# Minibinder contacts on a DPANN deaminase domain protein

A helical tyrosine, flanked in sequence by two glutamates and a lysine, marks this site on a CMP/dCMP-type deaminase domain-containing protein from the DPANN group. All structures and binding effects here are computed predictions, and experiments could show otherwise.

Target sequence: MKHPNEKIMRELIAYTLKKSDGQRTGCFIVKGDKIISKAISTVEEYKDPTAHGEMNAVRKICRKQKNYHLKNCWIYSTQIPCPMCTSLIVWAEAKGIVWGWDGRHTWGKLNIDPKVILKTAKKKIEIFGNFLENDCLKIKGYTKK

Starting minibinder, 69 residues: SANAAMRDTLDGRVERGEITEGERLGVARLHYDPDDPDAFVGLSPAEERRVRRLLPEMKRLVAAVRAAQ

At the start, binder helix 2 lies against that tyrosine, target Y46. Helix 1 meets target D21, E44 and K47, while an acidic loop reaches target K60 and R63. Each variant makes swaps in the incumbent, the best binder so far, and they are discarded unless the variant replaces it.

## The acidic patch and its neighboring tyrosine

The first variant combines N3→K and D35→Y. Binder N3, in helix 1, hydrogen bonds to target D21, while loop residue D35 only grazes target K60 and K64. The modelled interface deteriorates. K3 forms salt bridges with target E44 and E45 but sits near the positive target R24, and both it and binder S1 lack the earlier hydrogen bonds to D21. These costs may outweigh the new charge pairs.

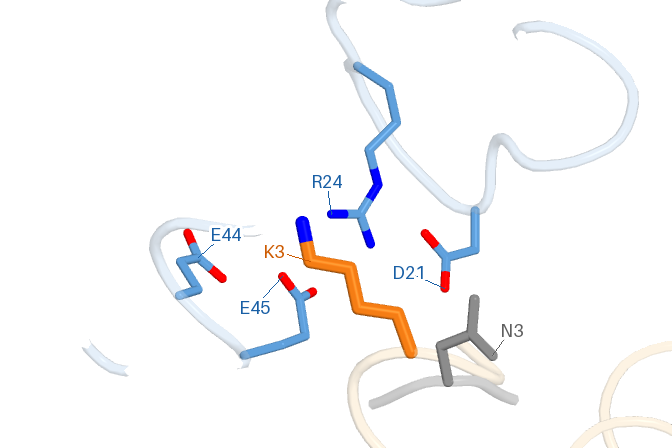
Binder N3→K beside target D21, R24, E44 and E45, with the old side chain gray, the new one orange and target residues blue. Only one of the repeated predictions is pictured each time, with dashes for its possible hydrogen bonds; the description keeps to bonds found in a majority of the models.

Next come A28→H, where helix 2 rests on target Y46, and A46→D, at a helix 3 position without steady target contact. The predicted effect is positive, and both swaps enter the incumbent. H28 lies against target E45 as well as Y46, and binder R7 adds a salt bridge to E45. The larger ring plausibly fills space that alanine leaves open, though neither swap is tested alone.

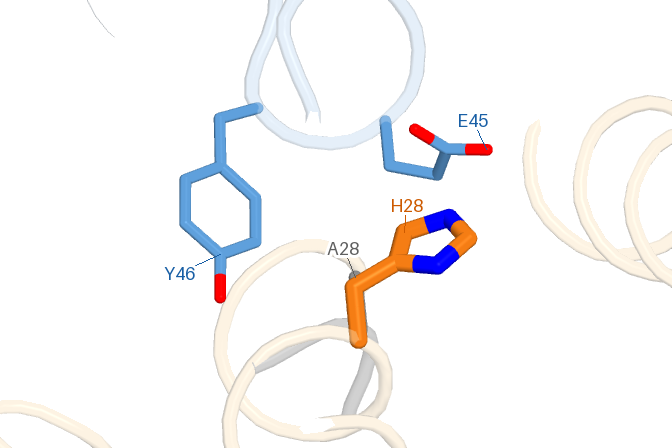
Binder A28→H with target E45 and Y46.

R24→Q and Y32→M both alter helix 2. Binder R24 hydrogen bonds to the target's E45 backbone and leans on its K47. Y32 covers target I40, T42 and E45, hydrogen bonds to E45, and bonds to target K19 through its backbone. This variant underperforms in silico. Q24 scarcely reaches K47, and M32 keeps only the packing with T42 and E45, so lost hydrogen bonds and coverage are likely causes.

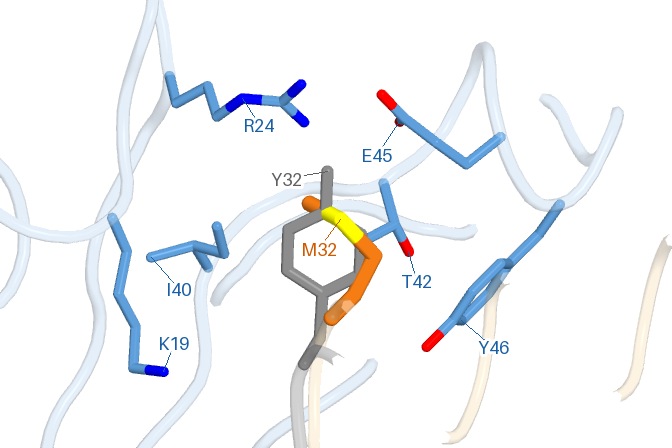
Binder Y32→M with target K19, R24, I40, T42, E45 and Y46.

A5→E and G12→A in helix 1, with E48→R in helix 3, replace residues that have no lasting target contact. The predicted effect is neutral, and the incumbent stays. The new side chains also find no partner, which probably explains their tolerance.

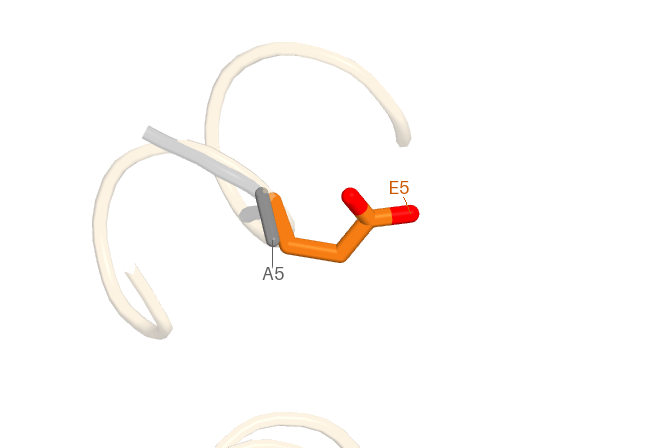
Binder A5→E, with no target residue close enough to draw.

L25→F, R29→Y and Y32→H put new rings along helix 2, where L25 and R29 lie against target Y46 and Y32 spans target I40, T42 and E45. The modelled interface deteriorates sharply. The binder can no longer be placed reliably, so crowding around Y46 and loss of the Y32 contacts are only possible explanations.

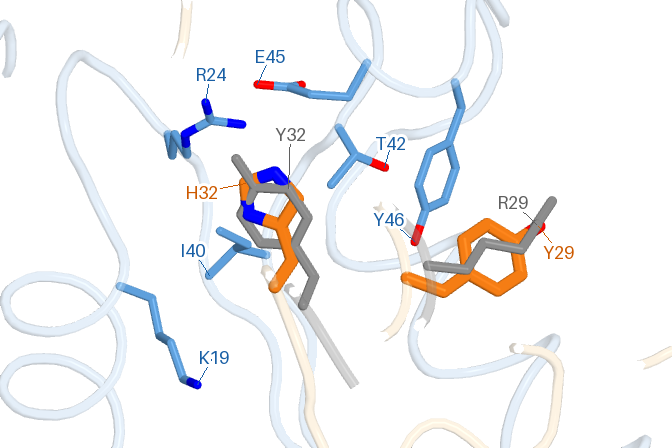
Binder Y32→H and R29→Y with target K19, R24, I40, T42, E45 and Y46.

## The binder's N-terminus and charged helical faces

S1→V and A2→N replace terminal residues that hydrogen bond to target D21, while H28→N replaces the ring against target E45 and Y46. The combination is expected to reduce affinity. N28 retains both neighbors, but binder positions 1 to 3 lose their bonds to D21. New bonds from binder N3 to target K19 and from A4 to D21 apparently fail to compensate.

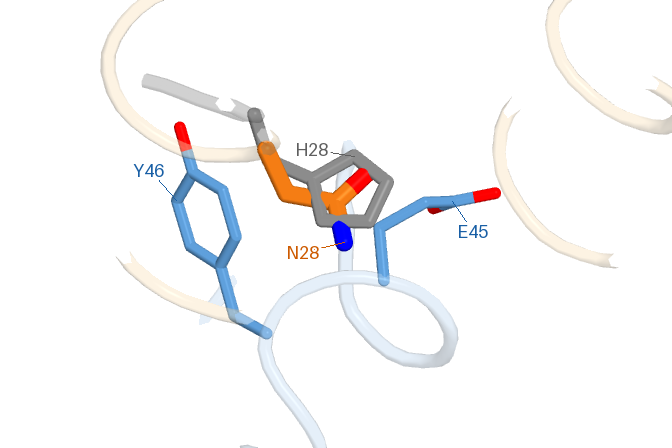
Binder H28→N with target E45 and Y46.

Another variant carries S1→N, D11→Y and D36→N. Binder S1 bonds to target D21, D11 in helix 1 forms a salt bridge with target K47, and loop residue D36 brushes target Y46. The predicted effect is strongly negative, with no dependable bound arrangement. Removing two negative charges may matter against a site so rich in lysine, but there are no new contacts to check this against.

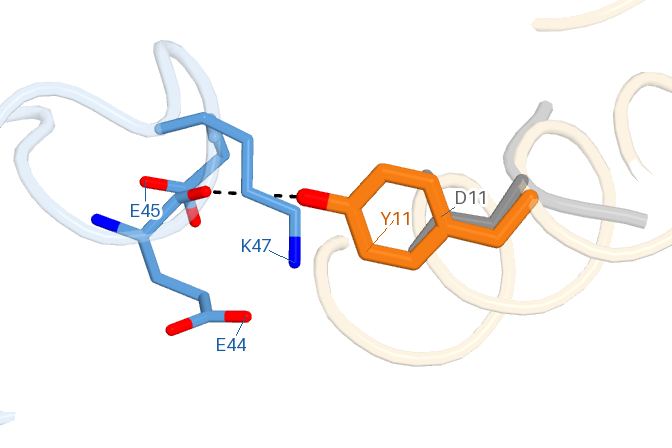
Binder D11→Y with target E44, E45 and K47.

S1→G and A2→Q change only the terminus, where S1 and the A2 backbone hydrogen bond to target D21. The pair underperforms in silico. Q2 preserves the backbone bond, whereas G1 hardly meets D21. Losing serine's bond and packing, perhaps along with glycine's added flexibility, is the likely cost.

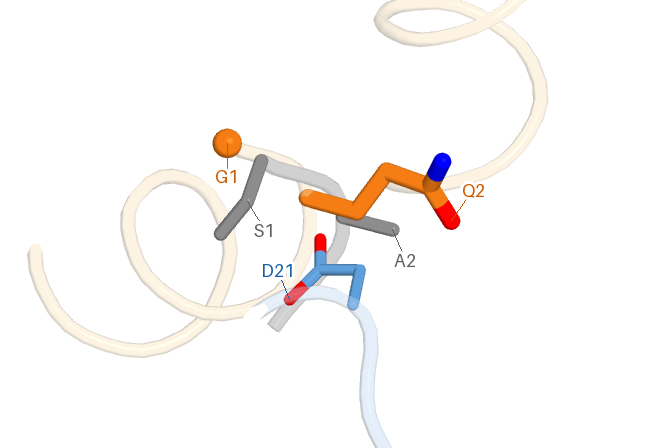
Binder A2→Q and S1→G with target D21.

R7→E comes with R66→Q. Binder R7, in helix 1, forms salt bridges with target E44 and E45 despite the nearby target R24, while R66 in helix 3 has no steady partner. These swaps are expected to reduce affinity greatly, and the binder's placement becomes uncertain. A glutamate facing two target glutamates suggests repulsion, although the charge reversal is not isolated.

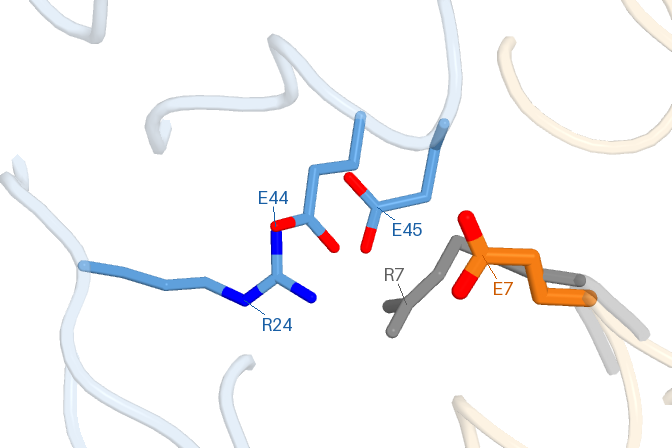
Binder R7→E with target R24, E44 and E45.

In the variant with A2→V, E21→V and R29→Q, the outgoing A2 bonds through its backbone to target D21. On helix 2, E21 skims target K47 and R29 rests on target Y46. The modelled interface deteriorates severely, leaving no trustworthy pose. Glutamine may cover the tyrosine less well than the long, flat-ended arginine, but either valine could also contribute.

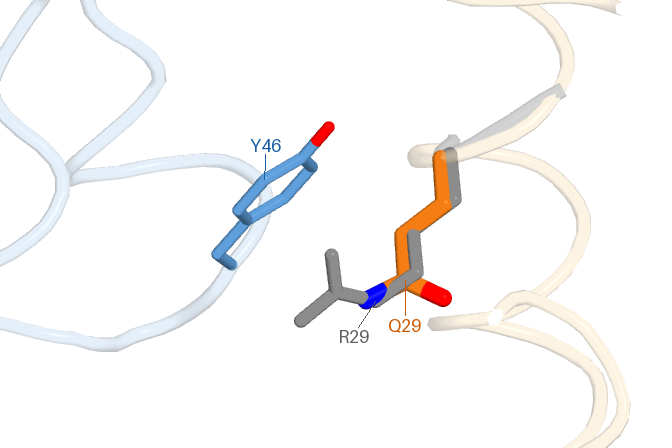
Binder R29→Q with target Y46, the variant laid onto the earlier design's pose.

## Helix 2 and the flanking lysines

R13→Y in helix 1 accompanies G26→A and H31→F in helix 2. R13 and G26 have no steady target contact, and H31 lightly touches target K19. The variant outperforms the incumbent by a wide margin in silico, and all three swaps carry forward.

The F31 backbone now hydrogen bonds to K19, while Y13 and A26 stay off the target. Binder N3 leaves target D21 for S20 and the K19 backbone, and binder E21 gains a salt bridge with target K47. Alanine favors helices more than glycine does, so a steadier, better seated helix 2 is plausible, but no single swap can take the credit.

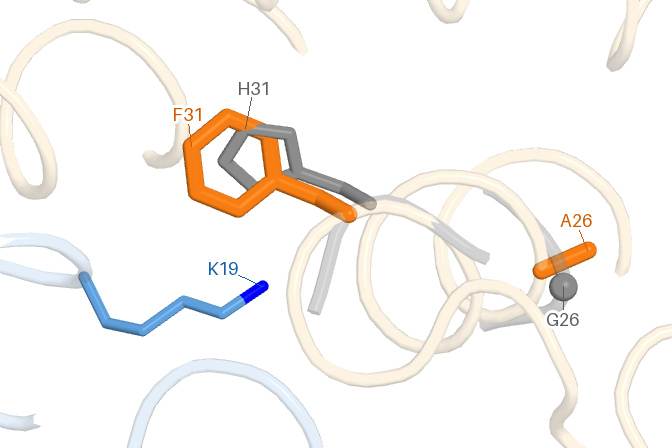
Binder H31→F and G26→A with target K19.

E21→L and Y32→F follow. Binder E21 pairs with target K47, and Y32 still covers target I40, T42 and E45 while hydrogen bonding to E45. The predicted effect is heavily negative. F32 keeps the packing but lacks the bonding hydroxyl, and L21 leaves K47, which binder D11 picks up. Binder N3 returns to target D21, and binder R66 loses a bond that it makes to the target's L17 backbone in the incumbent. Packing alone seems unable to replace the polar contacts.

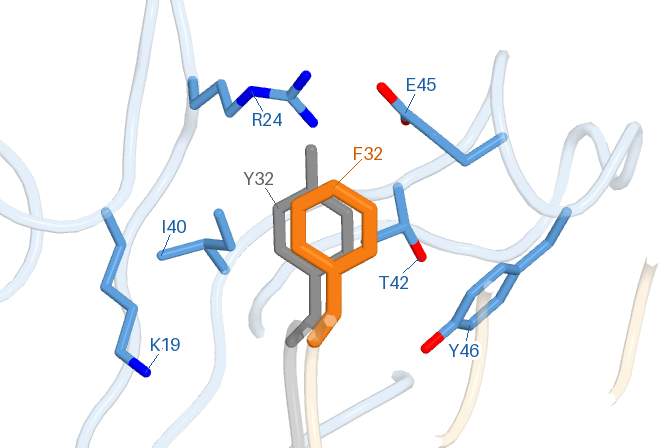
Binder Y32→F with target K19, R24, I40, T42, E45 and Y46.

A5→Y changes a residue without a steady partner, and H28→V changes the one against target E45 and Y46. A large reduction in affinity is expected. Y5 stays off the target and V28 touches both neighbors, yet binder N3 and R66 lose their bonds to the backbone of target K19 and L17. Binder D11 and P37 gain contacts with target K47 and K60. Branched valine may seat the helix differently, though the local contacts do not explain the drop.

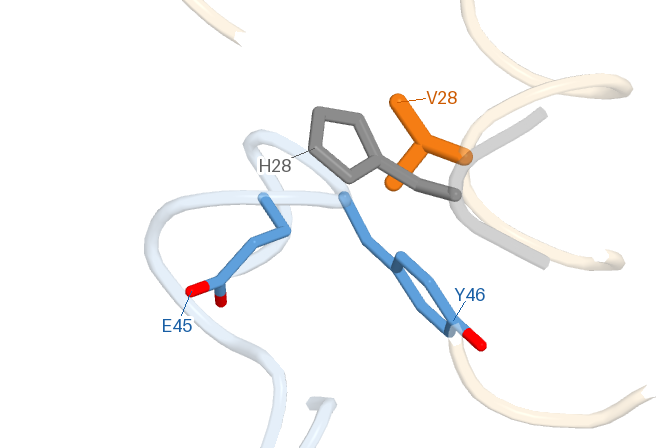
Binder H28→V with target E45 and Y46.

Y32→N replaces the ring over target I40, T42 and E45, and P34→A replaces a loop proline that grazes target K19. In silico, the variant underperforms badly. N32 makes only a backbone bond to K19. Binder N3, E21 and R66 lose polar contacts too, although D11 pairs with target K47. The spread of losses suggests that the ring, the rigid proline or both help position the binder.

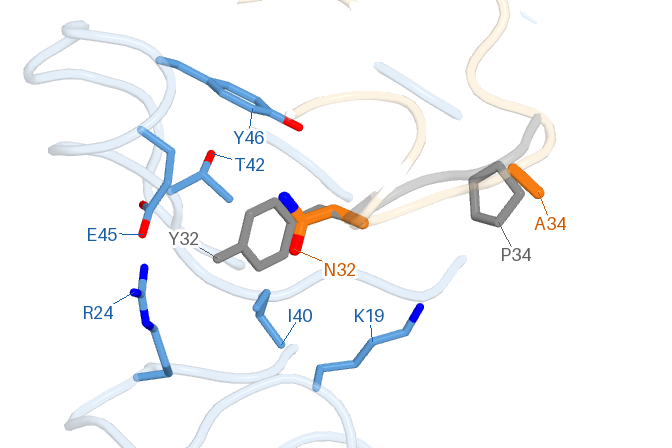
Binder Y32→N and P34→A with target K19, R24, I40, T42, E45 and Y46.

## The loop and outer contacts

E21→D shortens the acid paired with target K47, and D36→E lengthens a loop acid that just reaches target Y46. The modelled interface fares about the same, so neither swap is kept. Binder D21 preserves the K47 salt bridge, suggesting that charge matters more than length there. E36 adds a bridge to target R63 without evident net benefit.

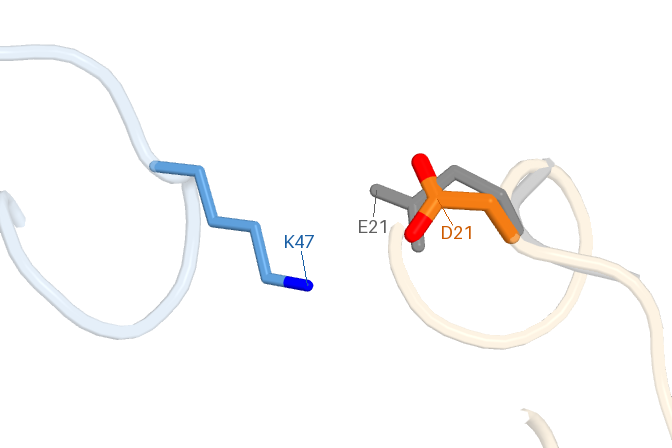
Binder E21→D with target K47.

E21→L, P34→G and R66→G span three regions. Binder E21 pairs with target K47, P34 brushes target K19, and R66 bonds to the backbone of target L17 and K18 while resting on target D21. The modelled interface deteriorates greatly, and no reliable placement emerges. Lost polar contacts and the flexibility of two glycines are both plausible causes.

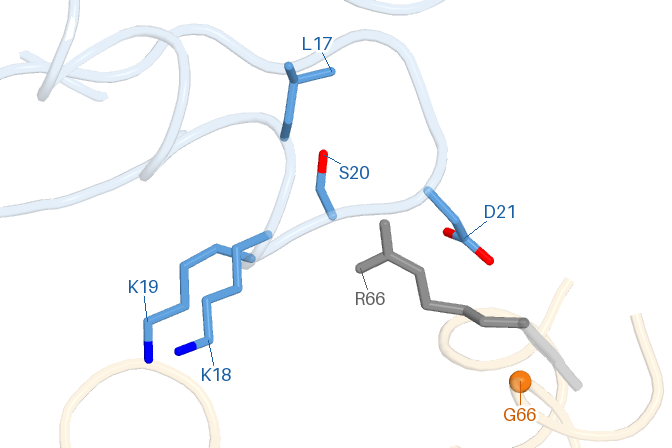
Binder R66→G with target L17, K18, K19, S20 and D21.

## The whole interface

The best design carries R13→Y, G26→A, A28→H, H31→F and A46→D. It far outperforms the start in silico, and its interface is predicted with confidence.

Final sequence: SANAAMRDTLDGYVERGEITEGERLAVHRLFYDPDDPDAFVGLSPDEERRVRRLLPEMKRLVAAVRAAQ

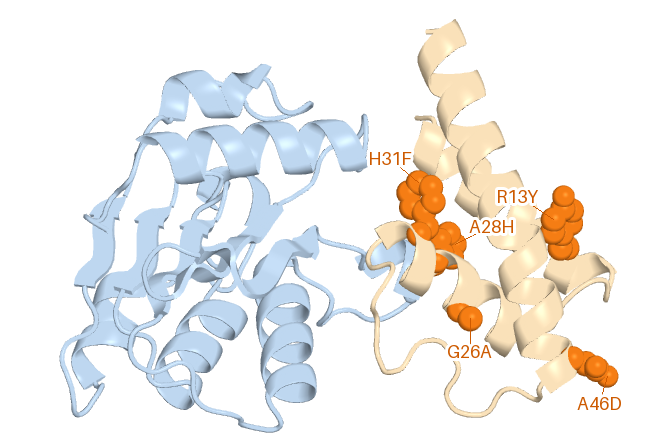
The final complex, with the target pale blue, the binder pale orange and side chains that differ from the start as orange spheres.

The predictions favor a helix that covers target Y46 with binder L25, H28 and R29, and offers target I40, T42 and E45 a tyrosine at position 32, with both ring and hydroxyl. Binder Y13, A26 and F31 are favored as a group. Around this center, the preferred charges are complementary: positive at binder position 7 for target E44 and E45, and negative at 21, 33 and 38 for target K47, K60 and R63. Either acid appears to serve at 21, while 33 and 38 are supported by contacts alone. Binder A2, N3, F31 and R66 add hydrogen bonds along target L17 to D21.

Because the swaps come in groups, individual preferences remain inferences. The predictions disfavor variants that replace binder Y32, H28 or R29, reverse the charge at 7, put a hydrophobic residue at 21, or introduce glycine at 1, 34 or 66.